# Substitutions in a minibinder against a RelE/ParE family toxin

The target is a type II toxin-antitoxin system RelE/ParE family toxin from Yokenella regensburgei.

Target sequence: MMKYLSFIETPLFSRDRHSVMEEDEFQELQSYLLEHHEHGYVIAGTGGCQKIRWSRRNVAGKRGGIRVIYYVRLCSEKIYLLMVYPKNVKDDLTEKEKQAIAKVIHTLR

Starting binder sequence: MIEFDKLEVLDKDDFSDDKSSAIVQQFKGESDGKTYYIVLLTKGSNDSDEDQVLAFVSKDDPEDPLPAYAENGNIDDISELKIKEQ

Structure prediction before any mutation:
Amino acid sequence: MMKYLSFIETPLFSRDRHSVMEEDEFQELQSYLLEHHEHGYVIAGTGGCQKIRWSRRNVAGKRGGIRVIYYVRLCSEKIYLLMVYPKNVKDDLTEKEKQAIAKVIHTLR
Amino acid sequence: MIEFDKLEVLDKDDFSDDKSSAIVQQFKGESDGKTYYIVLLTKGSNDSDEDQVLAFVSKDDPEDPLPAYAENGNIDDISELKIKEQ
Repeated sequence: MMKYLSFIETPLFSRDRHSVMEEDEFQELQSYLLEHHEHGYVIAGTGGCQKIRWSRRNVAGKRGGIRVIYYVRLCSEKIYLLMVYPKNVKDDLTEKEKQAIAKVIHTLR
Repeated sequence: MIEFDKLEVLDKDDFSDDKSSAIVQQFKGESDGKTYYIVLLTKGSNDSDEDQVLAFVSKDDPEDPLPAYAENGNIDDISELKIKEQ
């Protein structure tokens, strides 16, 4: 079964990914999400956003870990890449941030 | 690039706390005789001066909303809002 999902980057994601990964690593991330997006951790209170942990290939240890926040809209066959950040910069979304994201996500439904 | 002839604020929700700012605004805009519905998230942190923008635009036909970005990133003056569709 061929899986076909289009990736849509938000401006926030596009800006931040250039500081945390090279283009070929971003392609690896996209390939991973095409195959494994349904296994991401669902973030309660966001209207269905998911989170994965990604280990950057050129950064060892705890500082190599990044968080990717995304939303899968299957009816349009799209994965919205919302946010990316290193773990040492931000631990988790606050409850207020989750509420803000949920309001945006409800517009996408 | 979409530049709006007319822009109306429909809603503004402030989800900011003492660690970060998060503001969601909803607009109704007109451009070239078409109506647009815009949801704009502005997000920042207390240890950063930069605003982070997440925007989505829905036309009169909401069946396929598309992500968009604000040009120049400054949304404090709503009359300067410009949206680039992907």

All structures and binding effects here are computed, not measured, and may be mistaken.

1. D11E+D17E lengthens two acidic binder residues: Asp11, which forms a salt bridge with target Lys103, and loop residue Asp17, which grazes target Lys96. Predicted affinity improves greatly over the starting design, and this variant becomes the current lead. Glu11 keeps the salt bridge, while Glu17 rests against Lys96 and hydrogen-bonds to target Thr94. The longer reach at position 17 is a plausible cause, although neither substitution is tested alone.

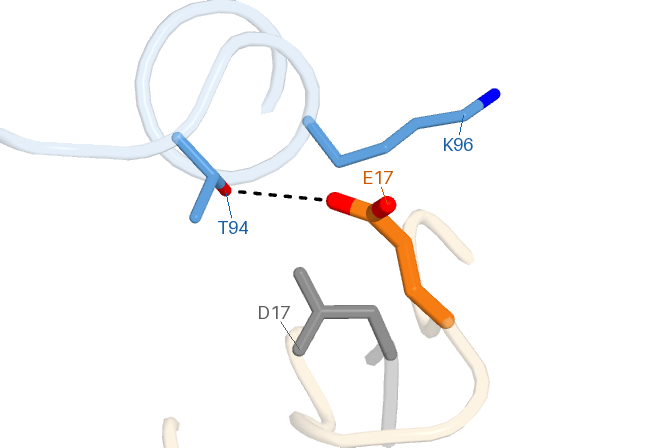
D17E is shown near target Thr94 and Lys96, with the old side chain gray, the new one orange and target residues blue. In every panel, a dashed line is a polar contact in that particular model; the text counts only contacts that most of the models share.

2. Q52K puts a positive charge on the binder's fourth strand, where Gln52 lies against target Leu12. Against the current lead, it is predicted to give a poorer binder and is dropped. Lys52 keeps the Leu12 contact but sits near target Arg15, so repulsion may contribute in this background.

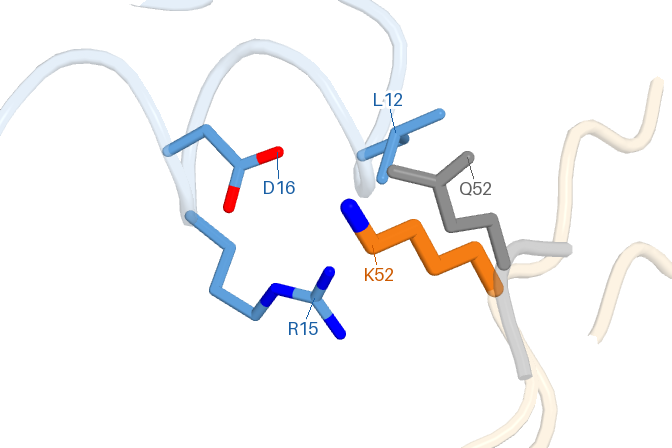
Q52K is shown with target Leu12, Arg15 and Asp16.

3. E11G+V39T removes the binder side chain paired with target Lys103 and adds a hydroxyl at Val39, which meets target Val104 and Thr107. This form is expected to grip the target less tightly and is set aside. Thr39 keeps both neighbors, but Gly11 makes no lasting contact, and binder Pro65 loses its backbone hydrogen bond to target Tyr80. The missing charge pair, glycine's flexibility within a strand or a polar group beside Val104 could each be responsible.

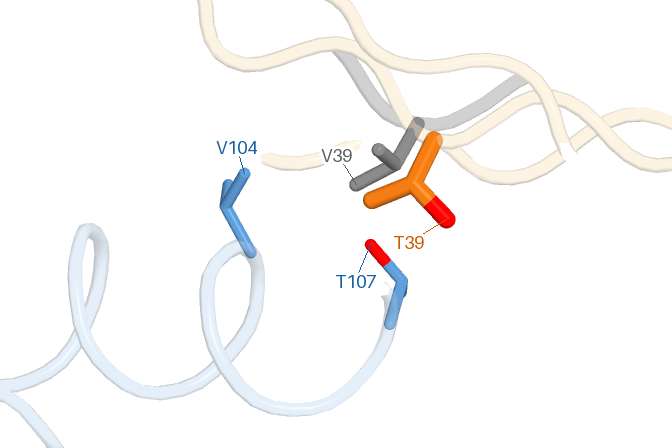
V39T is shown with target Val104 and Thr107.

4. K43R+P67A alters binder Lys43, which pairs with target Glu97 while lying near target Lys90, and binder Pro67, which sits on target Ile8 and Thr10. Computed affinity falls sharply, and the current lead stands. The variant has no reliable placement on the target, so its contacts cannot be read. Arginine preserves the charge but is bulkier, and alanine lacks proline's rigid ring; either change could matter.

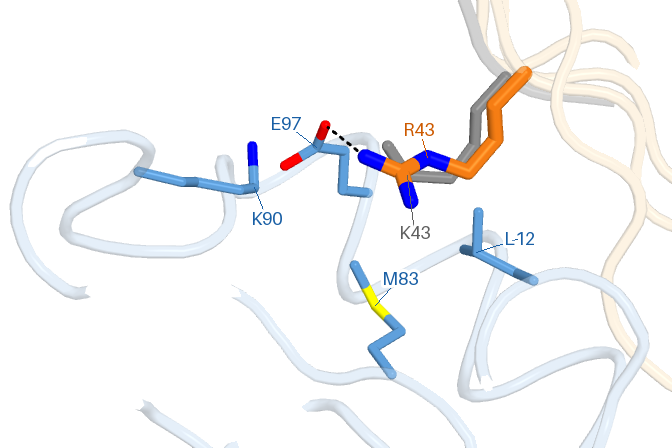
K43R is shown with target Leu12, Met83, Lys90 and Glu97.

5. V53Y+P67Y places aromatic rings at binder Val53, which only brushes target Leu12, and at Pro67, beside target Ile8 and Thr10. The pair is predicted to leave a much poorer binder and is discarded. No dependable bound arrangement emerges. Tyrosine may be too large for the space against the target's strand, or may disturb the binder's own fold at position 53.

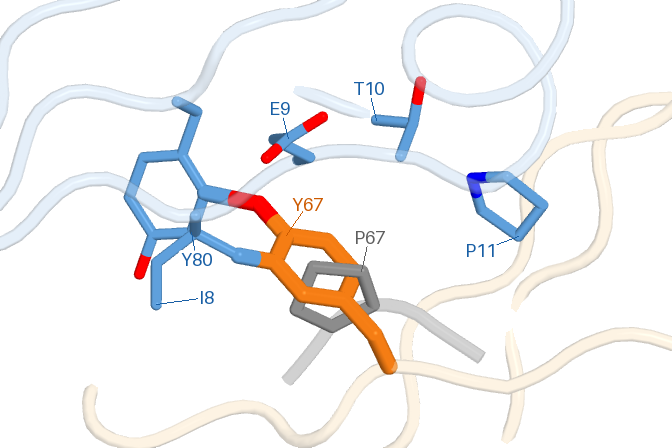
P67Y is shown with target Ile8, Glu9, Thr10, Pro11 and Tyr80.

6. E11Q+L41K+F56M+P65H neutralizes the binder's Glu11, a partner of target Lys103, and replaces three nonpolar residues. Leu41 touches target Val104; Phe56 contacts Thr10, Tyr80, Val104 and Leu108; and Pro65 meets Leu108 and bonds through its backbone to Tyr80. The modelled grip is far weaker, and the variant is dropped. Its position on the target is unresolved. A lysine facing a hydrophobic surface is a likely burden, but the four effects cannot be separated.

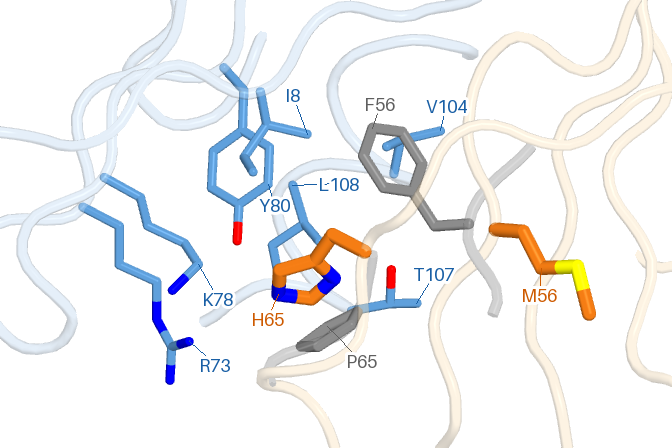
P65H and F56M are shown with target residues including Tyr80, Val104 and Leu108.

7. E50K+D64N changes two acidic binder loop residues, Glu50 and Asp64, which form salt bridges with target Arg15 and Lys78, respectively. Predicted affinity declines, so the current lead is kept. Lys50 has no stable partner, Asn64 only skims Lys78, and the backbone bond from binder Pro65 to target Tyr80 disappears. Giving up both charge pairs with nothing in return probably accounts for the decline.

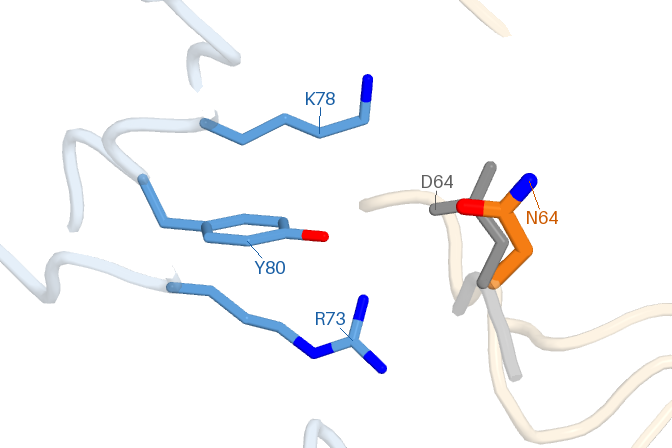
D64N is shown with target Arg73, Lys78 and Tyr80.

8. S20R introduces a long, basic side chain on the binder's second strand, where Ser20 makes no consistent target contact. It is predicted to give a better binder and becomes the current lead. Arg20 forms salt bridges with target Asp91 and Glu97, hydrogen-bonds to the backbone of Asp92 and lies against Thr94. Its guanidinium group can engage several oxygen atoms at once, which appears to suit an acidic patch beyond serine's reach.

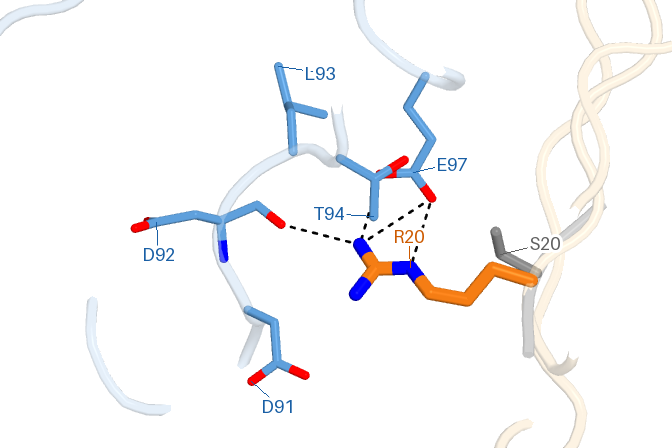
S20R is shown with target Asp91, Asp92, Leu93, Thr94 and Glu97.

9. Q52K again replaces the binder glutamine beside target Leu12, now with Arg20 present. This form is expected to hold the target less tightly and is not retained. Lys52 still touches Leu12, but binder Arg20 loses its salt bridge to target Asp91. That loss may contribute, although no repulsion from target Arg15 is evident this time and the two Q52K results have no clear common cause.

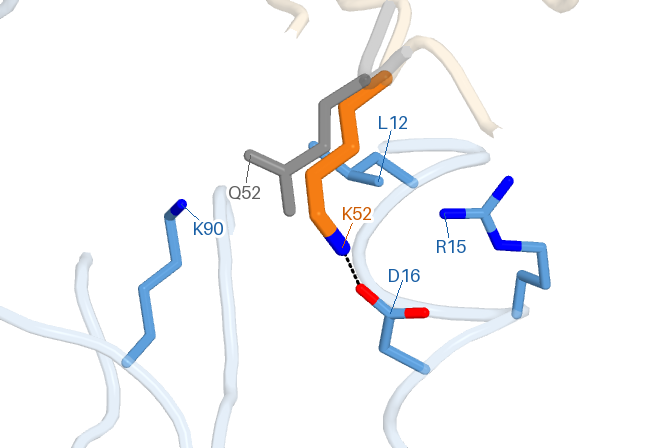
Q52K is shown with target Leu12, Arg15, Asp16 and Lys90.

10. E11D+F15L+R20K+F56L makes four conservative substitutions in the binder. Glu11 pairs with target Lys103, and Arg20 engages the patch around target Asp91 and Glu97. Phe15 lies along target Lys96, Gln99, Ala100 and Lys103, while Phe56 spans target Thr10, Tyr80, Val104 and Leu108. Computed affinity drops steeply, and the current lead stays. The complex is too uncertain to assign contacts. Leucine covers less surface than phenylalanine and lysine offers fewer hydrogen bonds than arginine, so several losses may add up.

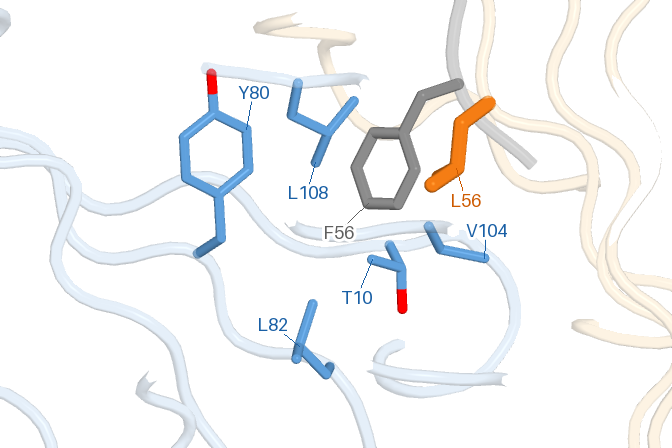
F56L, with the variant laid onto the earlier design's pose, is shown with target Thr10, Tyr80, Leu82, Val104 and Leu108.

11. R20K+D64H changes binder Arg20, at the target's acidic patch, and binder Asp64, which now pairs with target Arg73 and Lys78 and hydrogen-bonds to Ser76. The result is predicted to be a far poorer binder and is discarded. No trustworthy binding geometry is obtained. Lysine probably cannot reproduce arginine's network, and histidine removes a negative charge at a separate site, so both anchors may weaken together.

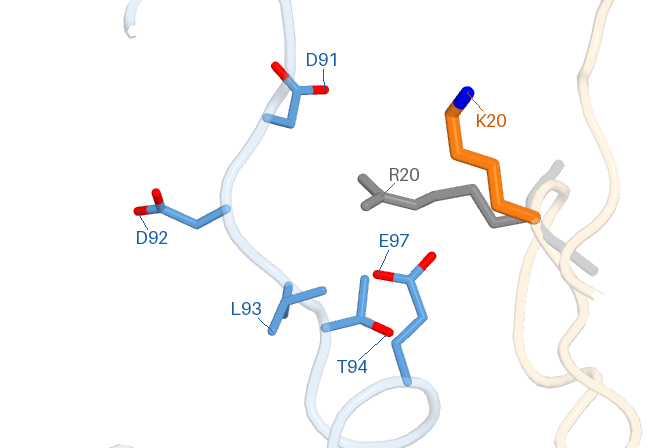
R20K, with the variant laid onto the earlier design's pose, is shown with target Asp91, Asp92, Thr94 and Glu97.

12. D13E+P65M lengthens binder Asp13, a partner of target Lys103, and replaces binder Pro65, which touches target Arg73 and Leu108 and bonds through its backbone to Tyr80. The modelled grip is about as tight as before, and the current lead is unchanged. Glu13 keeps the salt bridge, while Met65 retains only the Leu108 contact. Preserving the charge pair and the hydrophobic contact may be enough, or the two effects may cancel.

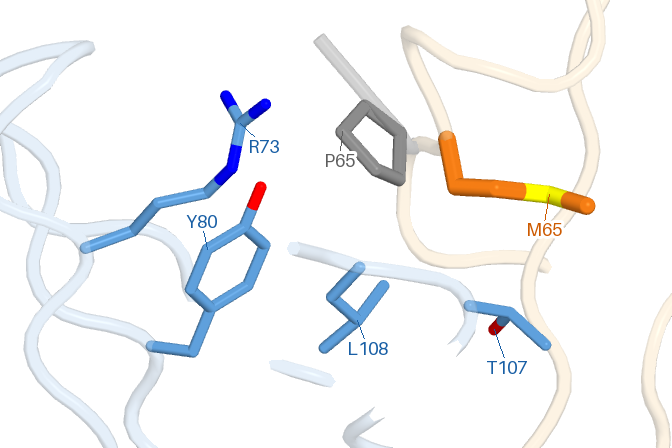
P65M is shown with target Arg73, Tyr80, Thr107 and Leu108.

13. D13E+K43M+Q52K+D64Y alters binder residues facing four target sites: Asp13 at Lys103, Lys43 at Glu97, Gln52 at Leu12, and Asp64 at Arg73, Ser76 and Lys78. Predicted affinity improves, and all four substitutions enter the current lead. Glu13 now lies against Lys103 as well as pairing with it. Met43 touches Glu97 without a salt bridge, Lys52 stays on Leu12, and Tyr64 only grazes Arg73 and Lys78. Binder Leu41 gains target Ala100 and Phe56 gains target Leu82, while Arg20 loses Asp91 and Thr94, and Val24 loses Val104. Better nonpolar packing may outweigh these losses, but no single substitution can be credited.

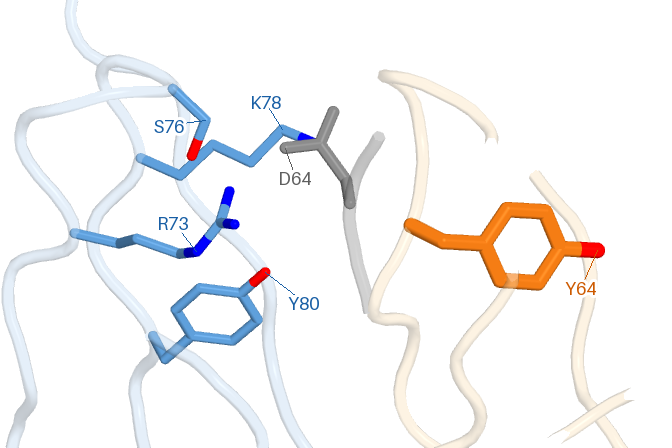
D64Y is shown with target Arg73, Ser76, Lys78 and Tyr80.

14. K52Q restores glutamine at the binder position beside target Leu12. Against the current lead, it is predicted to give a poorer binder, so Lys52 stays. Gln52 keeps Leu12 and adds a hydrogen bond to target Lys90, which is now also close to the like-charged binder Arg20. The contacts do not clearly explain why lysine is favored here but not in variants 2 and 9. The preference seems to depend on other residues, possibly the removal of the charge at position 43.

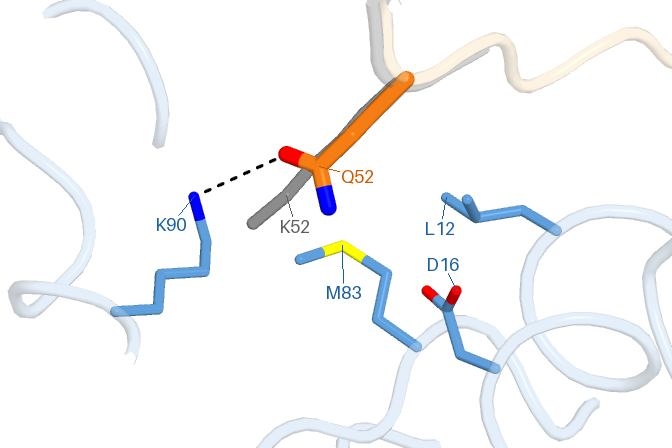
K52Q is shown with target Leu12, Asp16, Met83 and Lys90.

15. R20Q+L41W+F56R+P67R replaces binder Arg20, which bonds to target Asp92 and Glu97, and three nonpolar binder residues. Leu41 contacts target Ala100, Ile101 and Val104, Phe56 sits among target residues including Tyr80, Leu82 and Leu108, and Pro67 meets target Ile8 and Thr10. This form is expected to grip far less tightly and is dropped. It finds no well-defined position on the target. Likely causes include charge and bulk forced into the hydrophobic center and the loss of arginine at the acidic patch.

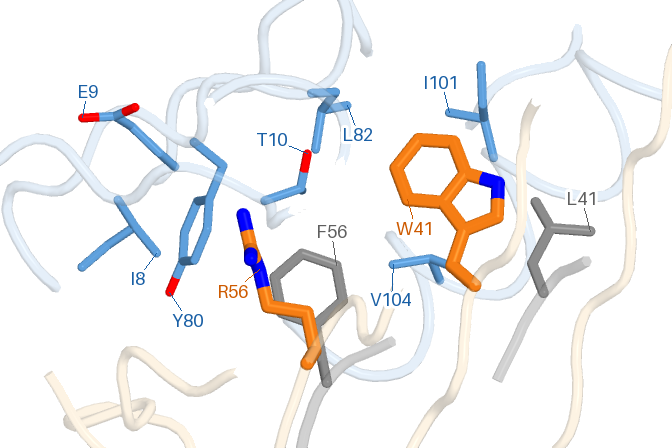
F56R and L41W are shown with target residues including Tyr80, Leu82, Ile101 and Val104.

16. D47E+Y69K changes binder loop residue Asp47, which has no persistent target contact, and fifth-strand Tyr69, which rests on target Pro11. Computed affinity rises, and the variant becomes the current lead. Lys69 keeps the Pro11 contact, binder Gln86 joins it, and binder Arg20 regains target Thr94. Glu47, however, approaches the like-charged target Asp91. The contacts offer little explanation, and the benefit may be indirect.

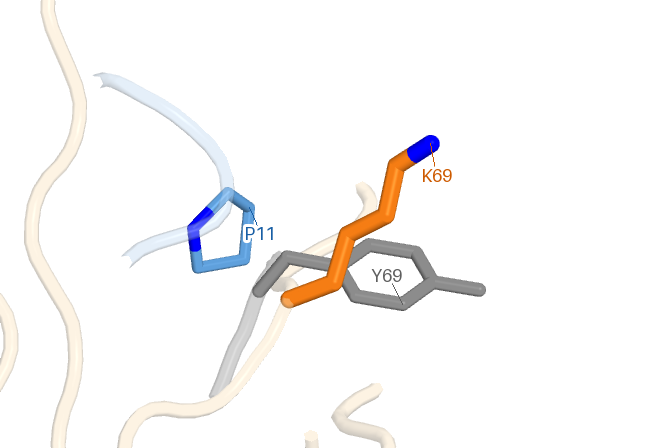
Y69K is shown with target Pro11.

17. L41A+P65W shrinks binder Leu41, which contacts target Ala100, Ile101 and Val104, and enlarges binder Pro65, which meets target Tyr80 and Leu108. The pair is predicted to leave a poorer binder and is not kept. Ala41 scarcely reaches Val104, and binder Phe56 loses target Leu82. Trp65 gives up the Tyr80 bond but lies against Thr107 and Leu108 and hydrogen-bonds to the Thr107 backbone. These additions, and new packing by binder Ala22 and Met43, apparently fail to make up for the space left by leucine.

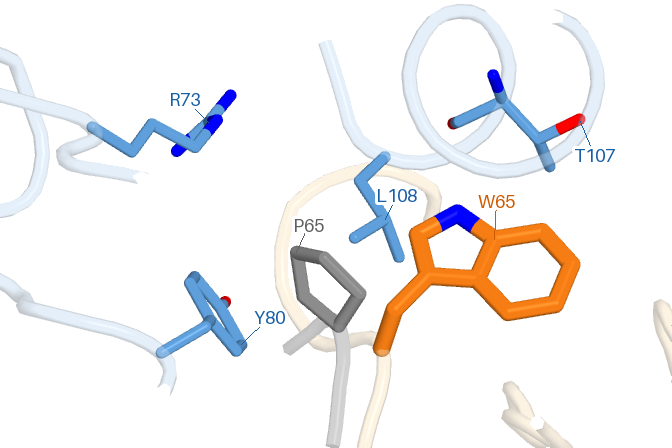
P65W is shown with target Arg73, Tyr80, Thr107 and Leu108.

18. Y64N puts a smaller polar residue in place of binder Tyr64, which lightly touches target Arg73 and Lys78. The modelled grip weakens, and the current lead stands. Asn64 only brushes Arg73, binder Glu63 loses its backbone hydrogen bond to Lys78, and binder Phe56 loses target Leu82. Tyrosine may therefore help position the loop despite making little direct contact.

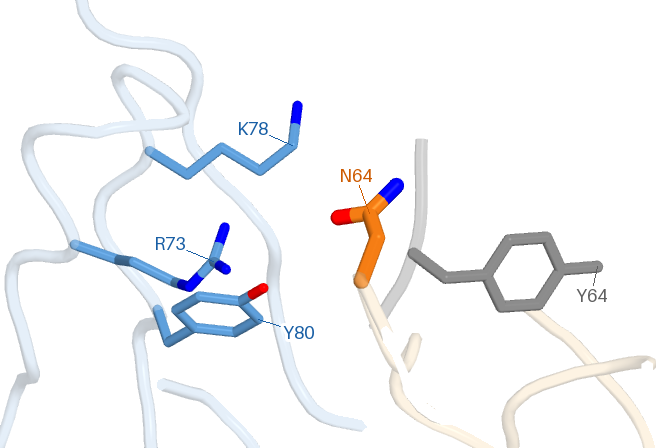
Y64N is shown with target Arg73, Lys78 and Tyr80.

The best design overall is variant 16, which carries D11E+D13E+D17E+S20R+K43M+D47E+Q52K+D64Y+Y69K. It is predicted to bind far better than the starting design, with a confidently modelled interface.

Final binder sequence: MIEFDKLEVLEKEDFSEDKRSAIVQQFKGESDGKTYYIVLLTMGSNESDEDKVLAFVSKDDPEYPLPAKAENGNIDDISELKIKEQ

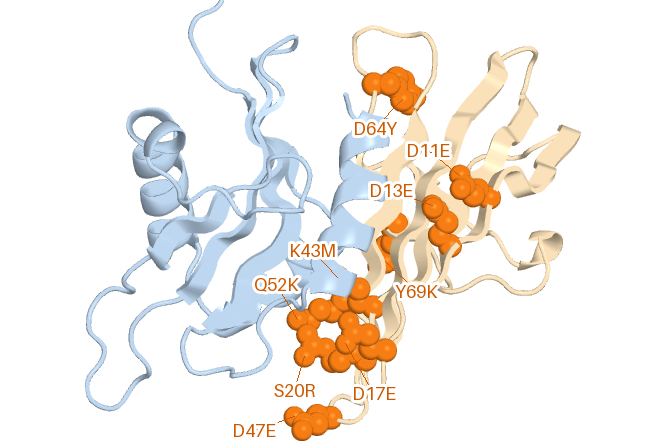
The whole final complex is shown with the target pale blue, the binder pale orange and side chains that differ from the start as orange spheres.

The predictions favor a nonpolar center on the binder's strands. Val24, Val39 and Leu41 cover the target helix from Ala100 to Thr107, and Phe56 reaches target Tyr80, Leu82, Val104 and Leu108. Binder Phe15 adds an aromatic surface along the helix, while Leu54 and the compact Pro67 meet the target segment from Ile8 to Leu12. Most evidence for keeping these residues comes from their contacts and from combined substitutions.

Around that center, the predictions favor complementary charges with enough reach. The clearest single gain is binder Arg20, facing target Asp91 and Glu97. Acidic binder residues suit target Lys103 (positions 11 and 13) and Arg15 (position 50), and Glu17 reaches target Lys96. Not every salt bridge is needed, since Met43 and Tyr64 replace charged residues in an improved design. Tyrosine is favored over asparagine at position 64, whereas the choice at position 52 depends on the background.

The predictions argue against combinations that put charge into the hydrophobic center, shrink Leu41 or the phenylalanines, or replace Pro67 or Arg20, even with chemically similar residues.